# Pairing a minibinder with a strand of a bacterial oxidoreductase

Our target was an oxidoreductase from Gammaproteobacteria, possibly a single domain of the enzyme. The site ran along one of its β-strands and onto neighbouring helices and loops, and the binder, 76 residues long, met it mainly with a strand and a helix.

The target sequence: MNTVFMGKKLLVVGGTSGMGLATAKRVVENGGSVVLVGNRRQKAEQARQALAAAGKVDVIVADLTSESGMQQVMAAINAEHQDISLLVNAAGVFFPKPFIEHEMADYDRYMHLNRATFFITREVVRNMLANGIKGSIVNIGSMWAQQAIGATPSSAYSMAKAVCMR

The starting binder: DDDPFVIYNIFLDADDDDDDDDDDDDDKNYRVRVEVVDGDGHSSHAYFDVPRNQLENLIFKVLQLLQLFLKALSDR

Folding the sequences together gives this model.
Amino acid sequence: MNTVFMGKKLLVVGGTSGMGLATAKRVVENGGSVVLVGNRRQKAEQARQALAAAGKVDVIVADLTSESGMQQVMAAINAEHQDISLLVNAAGVFFPKPFIEHEMADYDRYMHLNRATFFITREVVRNMLANGIKGSIVNIGSMWAQQAIGATPSSAYSMAKAVCMR
Amino acid sequence: DDDPFVIYNIFLDADDDDDDDDDDDDDKNYRVRVEVVDGDGHSSHAYFDVPRNQLENLIFKVLQLLQLFLKALSDR
């Protein structure tokens, strides 16, 4: 029996579908508890129901492209999930268009998702440091977006490192 | 030597996997870049091809290895 996830809580940003949901399923099947963030209530409830037999699963439904949705997620983390020790950022991994077909709204959506990822990660790291939790963070990004528009989820590491160096 | 946050950045070729369920790809692998950044800011990366059906397993295994690494540090 693999016990490394027992008693650990995973937050998955973009966890109600795709690779985020699949990762959450395996963690909960191995004794972890999971919190899934997604922007569509019906998909989030379907994801929670699909995983509920395997263990403890919560969902947060919020539009991460809006400031108020991002704040809602951070408030829920601070109110109910200060014990997160694993974070997977998977929102925005799928980018369905060729580069030449992108419009300004596609760019804005991607940048707003990266903003949300940055601040959610900051909040998780603040809680880890305040509670003495050793944690792991996995960021999943688009290679195209990193190379073409300079957007990258690795900014959360820079903030975490800056806090550790103070 | 603080409580290290080990961060993996996994970058995928997004053209191969959009979320509208049009999946049947033609058996191509995803091109994956995995980057690990240590507490001193040094980074290393590697590229490799991962079959679509193993990509979710890769993320889970990365989480598992990070948890084992953190446990080994705590047992020090």

Every structure and binding outcome here was computed from a model of the interface, and none was measured.

## The binder's strand and helix

We began with Ala14→Leu + Gln67→Val + Leu70→Asn, and once these changes were made, the binder was predicted to grip about as tightly as the starting design. Leu14 rested on the target's Phe94, where alanine had touched Phe95. Val67 kept the glutamine's packing against the target's Val4, Phe5 and Leu86 but could not hydrogen-bond to its Ser136. Asn70 traded leucine's packing for hydrogen bonds to that serine and the Gly135 backbone. Gains and losses may have cancelled, and the starting design remained the best design so far.

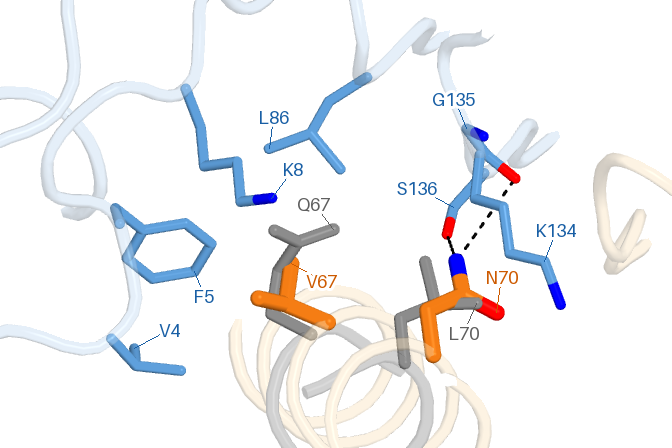
Gln67→Val and Leu70→Asn near target Val4, Phe5, Leu86, Gly135 and Ser136, with old side chains gray, new ones orange and target residues blue. These views use one predicted model apiece and draw its polar contacts as dashes; the text follows the consensus of the predictions, so the two can differ.

The sequence containing Ile10→Leu + Asn57→Glu bound with essentially unchanged tightness in the model. Leu10, in the binder's strand, preserved the packing on target Val138 and the backbone bonds to Asn139 and Gly141. In the helix, Glu57 turned a hydrogen bond with the target's Arg26 into a salt bridge. Such pairs often gain little, because charges must shed water to meet. Neither change was kept.

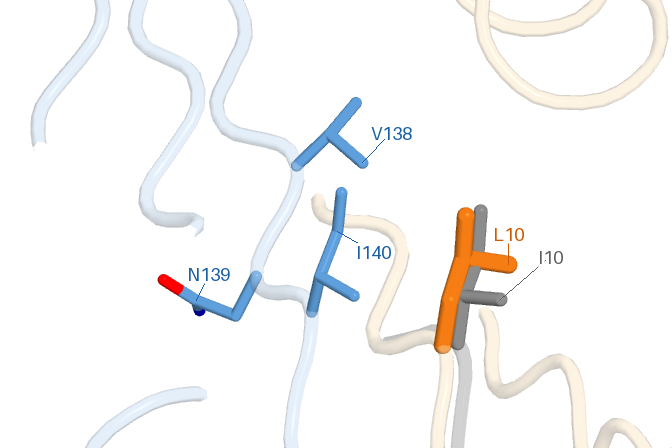
Ile10→Leu beside target Val138, Asn139 and Ile140.

Asp13→Glu left the predicted stability of the complex about where it was. The aspartate had no steady partner, while the longer glutamate reached the target's Met143. That extra touch apparently mattered little, and aspartate stayed.

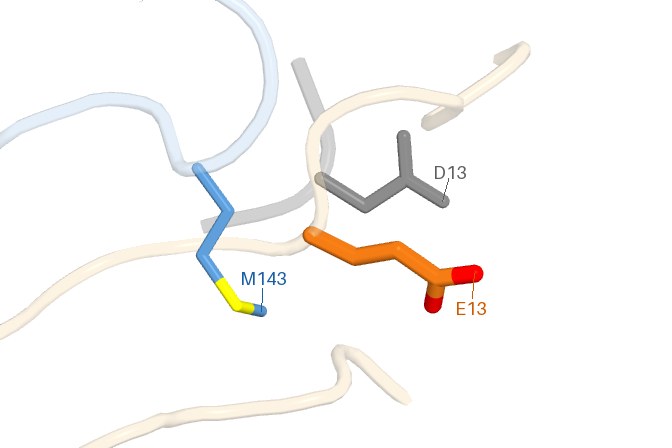
Asp13→Glu beside target Met143.

## The paired strand and the loops

The Asp3→Glu + Leu12→Glu mutant lost predicted affinity, and the model could no longer place it reliably. Asp3 had only grazed the target's Lys134. Leu12, though, had nestled against the target's Met19 and Ile140 while its backbone bonded to Gly141 and Met143. A charge in that greasy spot was the likelier culprit, although the changes were not separated. Both were dropped.

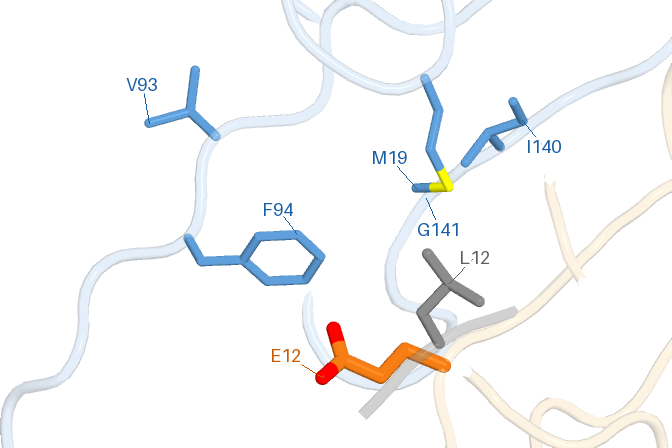
Leu12→Glu among target Met19, Val93, Phe94, Ile140 and Gly141.

Asp18→Phe, in a binder loop, had a neutral influence on predicted binding. Neither side chain made lasting contact with the target, so the ring had no evident surface to cover. Elsewhere, the binder's Phe11 lost touch with target Gln146. The change was not kept.

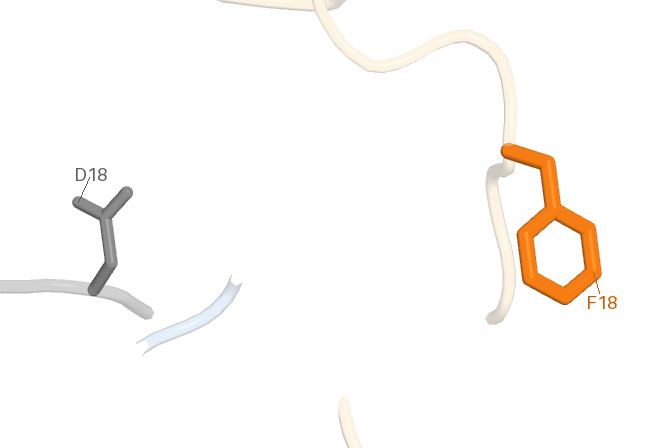
Asp18→Phe, with the old binder laid onto the new pose and no target residue close enough to draw.

With Asn9→Leu + Asp40→Leu made, the binder was expected to hold on about as tightly as the best design so far, though its pose shifted. Asn9 had hydrogen-bonded to the target's Asn139. Leu9 instead packed on Val138 and paired its backbone with Asn139 and Gly141, the role previously played by the binder's Ile10, which suggested that the strand had slid. Position 40 merely brushed the target before and after. We stayed with the starting design.

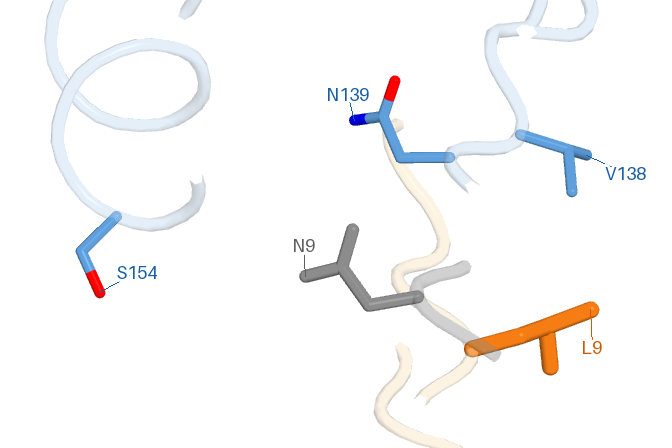
Asn9→Leu near target Val138, Asn139 and Ser154.

The sequence containing Asp3→Asn + Leu12→Lys was predicted to bind more loosely, with no trustworthy pose. Lysine, like glutamate earlier, replaced the leucine that had lain against target Met19 and Ile140. The natural inference was that this pocket disliked either charge, but Asp3, near target Lys134, had changed on both occasions. This mutant was set aside.

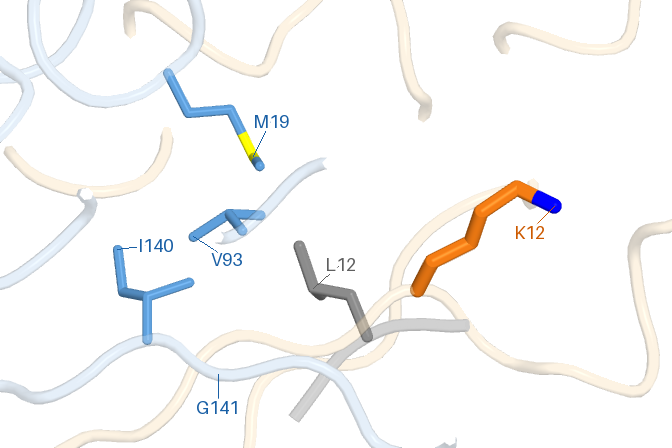
Leu12→Lys near target Met19, Val93, Ile140 and Gly141, with the mutant laid onto the earlier design's pose.

## The amino terminus and the end of the helix

Asp1→His + Phe5→Pro + Tyr8→Phe stabilized the modelled complex. Position 1 had no steady contact either way. The binder's Pro5 kept the phenylalanine's packing on target Val125, Met128 and Gly135, gave up Cys164, and added Ile137 and Val163. Phe8 retained the backbone bonds to target Ile137 and Asn139. Proline's compact, rigid ring may have suited this nonpolar patch at the entrance to the strand, but the credit belonged to the set, which became the best design so far.

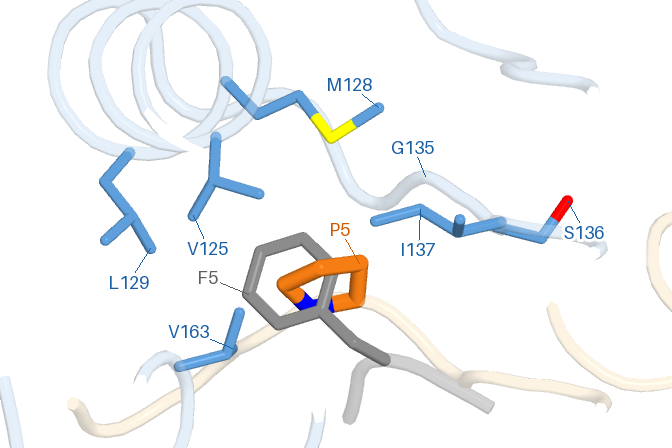
Phe5→Pro among target Val125, Met128, Gly135, Ile137 and Val163.

The Val6→Ile + Leu70→Asn mutant gained predicted affinity. Ile6 made the same backbone bonds as valine, to target Gly135 and Ile137. Leu70 had rested on Gly135, whereas Asn70 packed on the target's Lys134 and hydrogen-bonded to Ser136, and the binder's Gln67 gained a bond to the backbone of target Val4. An amide plausibly suited this polar edge, yet Asn70 had already appeared in a neutral mutant, so its own contribution was uncertain. Both changes were carried forward.

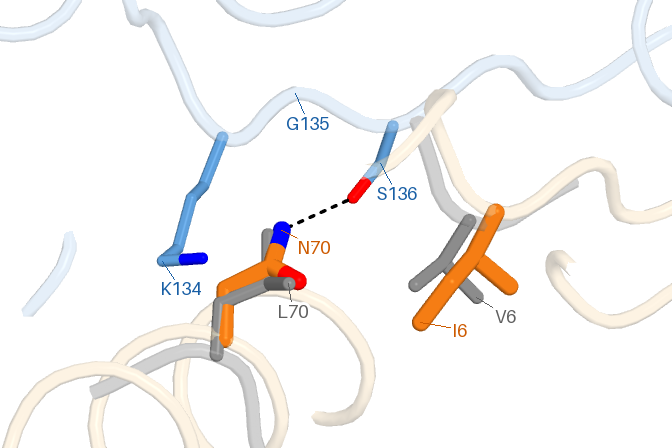
Val6→Ile and Leu70→Asn beside target Lys134, Gly135 and Ser136.

Ile6→Thr + Leu68→Lys disfavored binding in the prediction. Thr6 preserved the backbone pairing, but Lys68 lost the contact leucine had made with the target's Val4, and the binder's Gln67 lost its bond to that valine's backbone. Uncovering Val4 offered the simplest explanation, though a more polar position 6 could have contributed. Neither change was retained.

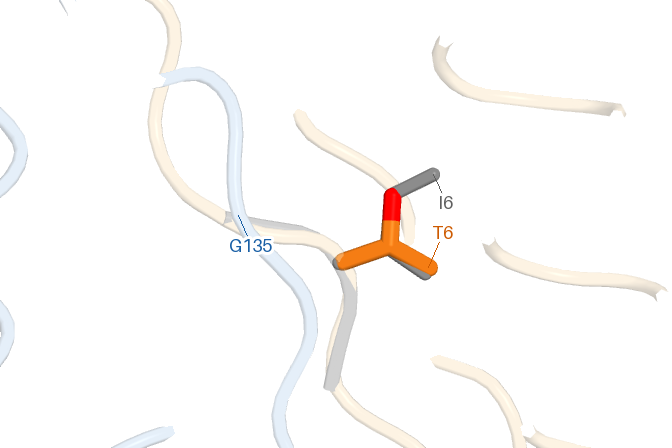
Ile6→Thr beside target Gly135.

Once Leu66→Ala was made, the binder was predicted to grip more tightly than the best design so far. This change came alone, so it earned the credit. Yet leucine had packed on the target's Ser136, alanine scarcely reached it, and some packing along and just before the binder's strand also disappeared. The contacts did not explain the gain; perhaps the smaller side chain relieved crowding. Ala66 was carried forward.

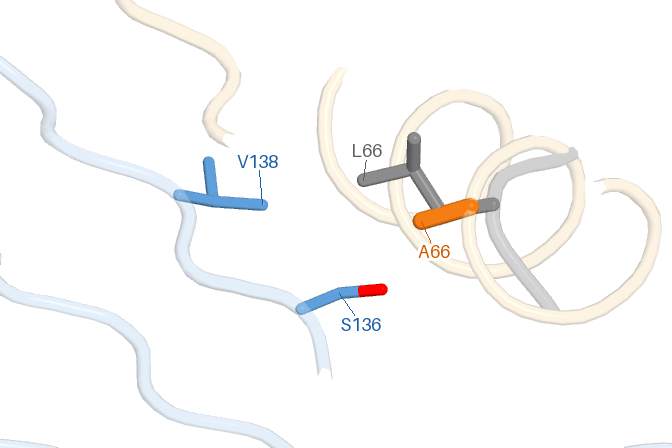
Leu66→Ala near target Ser136 and Val138.

The sequence containing Phe8→Tyr + Ile10→Leu + Gln67→Val bound more tightly in the model. The restored Tyr8 packed on target Ser136 as well as Val138, while Leu10 left Val138 but kept its backbone bonds. Val67 gave up glutamine's bond to the target's Val4 backbone and still packed on Val4, Phe5 and Leu86, a nonpolar patch suited to valine. The binder's Asp3 and Pro4 also engaged target Lys134. Leu10 and Val67 had each appeared in neutral mutants, so context may have mattered. This became the best design so far.

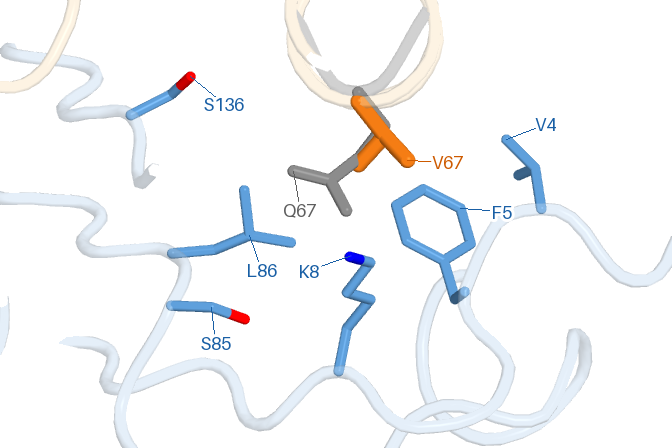
Gln67→Val near target Val4, Phe5, Leu86 and Ser136.

## Around the target's Val138 and Ile140

Leu10→Gln + Asp15→Met strongly destabilized the predicted complex. Position 15 had no steady contact in either form. Gln10 kept the backbone bond to target Asn139 but lost the one to Gly141, and the binder's Asp3 and Pro4 let go of target Lys134. A polar side chain where isoleucine and leucine had both served probably unsettled the strand pairing. The mutant was discarded.

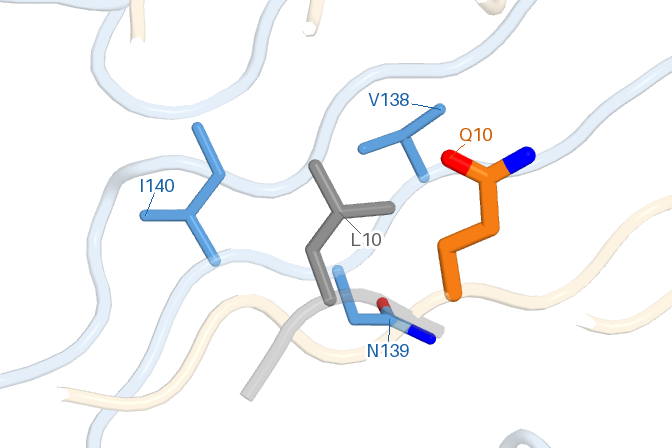
Leu10→Gln beside target Val138, Asn139 and Ile140.

The Asp3→Leu + Asp38→Ser + Leu63→Arg mutant lost a great deal of predicted affinity and had no reliable pose. Asp3 had by then formed a salt bridge with target Lys134, while Asp38 only skimmed Cys164. Leu63 had sat against the target's Phe5, Val88 and Val138, a poor home for a long, charged arginine. Burying that charge, losing the salt bridge, or both could have been responsible. None of the changes was kept.

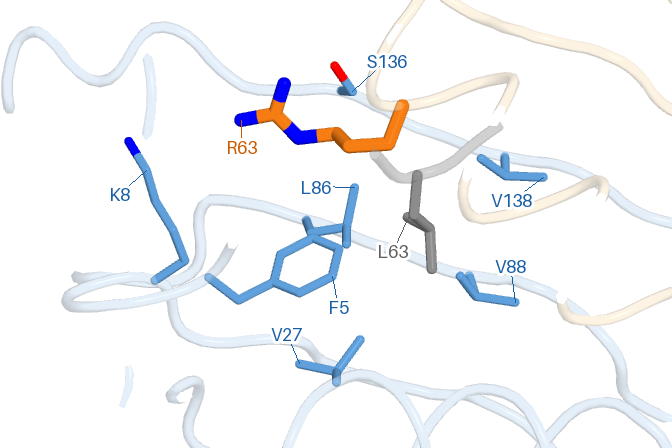
Leu63→Arg among target Phe5, Val27, Leu86, Val88 and Val138.

Asp15→Glu + Tyr30→His + Ile59→Val had little influence on predicted binding. Positions 15 and 30 made no steady contact before or after, and the smaller Val59 still reached the target's Met19, Thr23 and Ile140. The binder's Asp2 gained a salt bridge to target Arg166 while some strand packing was lost, with no net benefit. These changes were left behind.

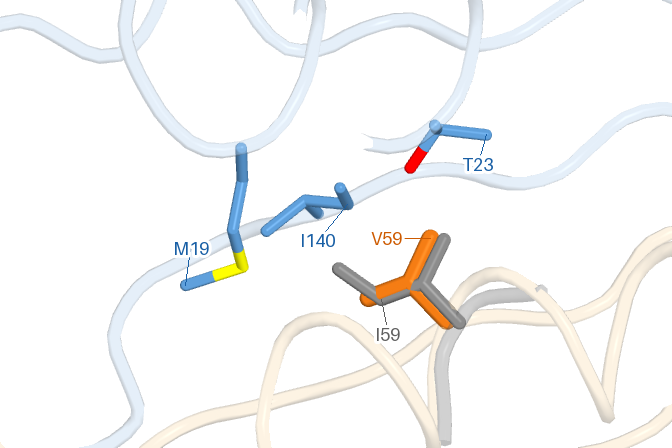
Ile59→Val against target Met19, Thr23 and Ile140.

## What the target asked of a binder

The overall best design carried Asp1→His + Phe5→Pro + Val6→Ile + Ile10→Leu + Leu66→Ala + Gln67→Val + Leu70→Asn, with Tyr8 back in place. It was predicted to bind far better than the start, through a confidently modelled interface.

Its sequence: HDDPPIIYNLFLDADDDDDDDDDDDDDKNYRVRVEVVDGDGHSSHAYFDVPRNQLENLIFKVLQLAVLFNKALSDR

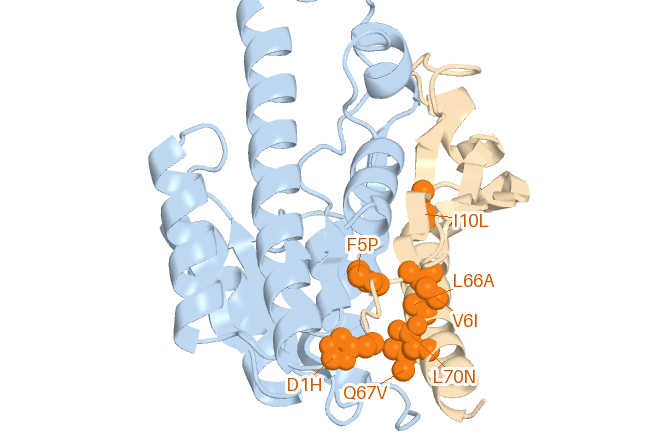
The final complex, with the target pale blue, the binder pale orange and side chains that differ from the start as orange spheres.

The predictions favored a binder strand whose residues 6, 8, 10 and 12 paired backbone to backbone with the target from Gly135 to Met143. They favored nonpolar side chains at binder positions 6, 10 and 12, an aromatic at 8, and proline at 5 against the target's Val125 and Met128.

Along the binder's helix, they favored isoleucine or valine at 59, leucine at 63, and valine and leucine at 67 and 68, covering the target's nonpolar surface from Met19 and Ile140 to Val4 and Phe5. A small alanine suited 66, the only gain traced to a single change. At the rim, the favored design kept Asp3 and Asn70 to meet the target's Lys134 and Ser136.

Changes at loop positions away from the target offered no clear benefit. What the predictions argued against, always in mutants with several changes, was charge at binder positions 12, 63 or 68, polar side chains at 6 or 10, and possibly the loss of Asp3.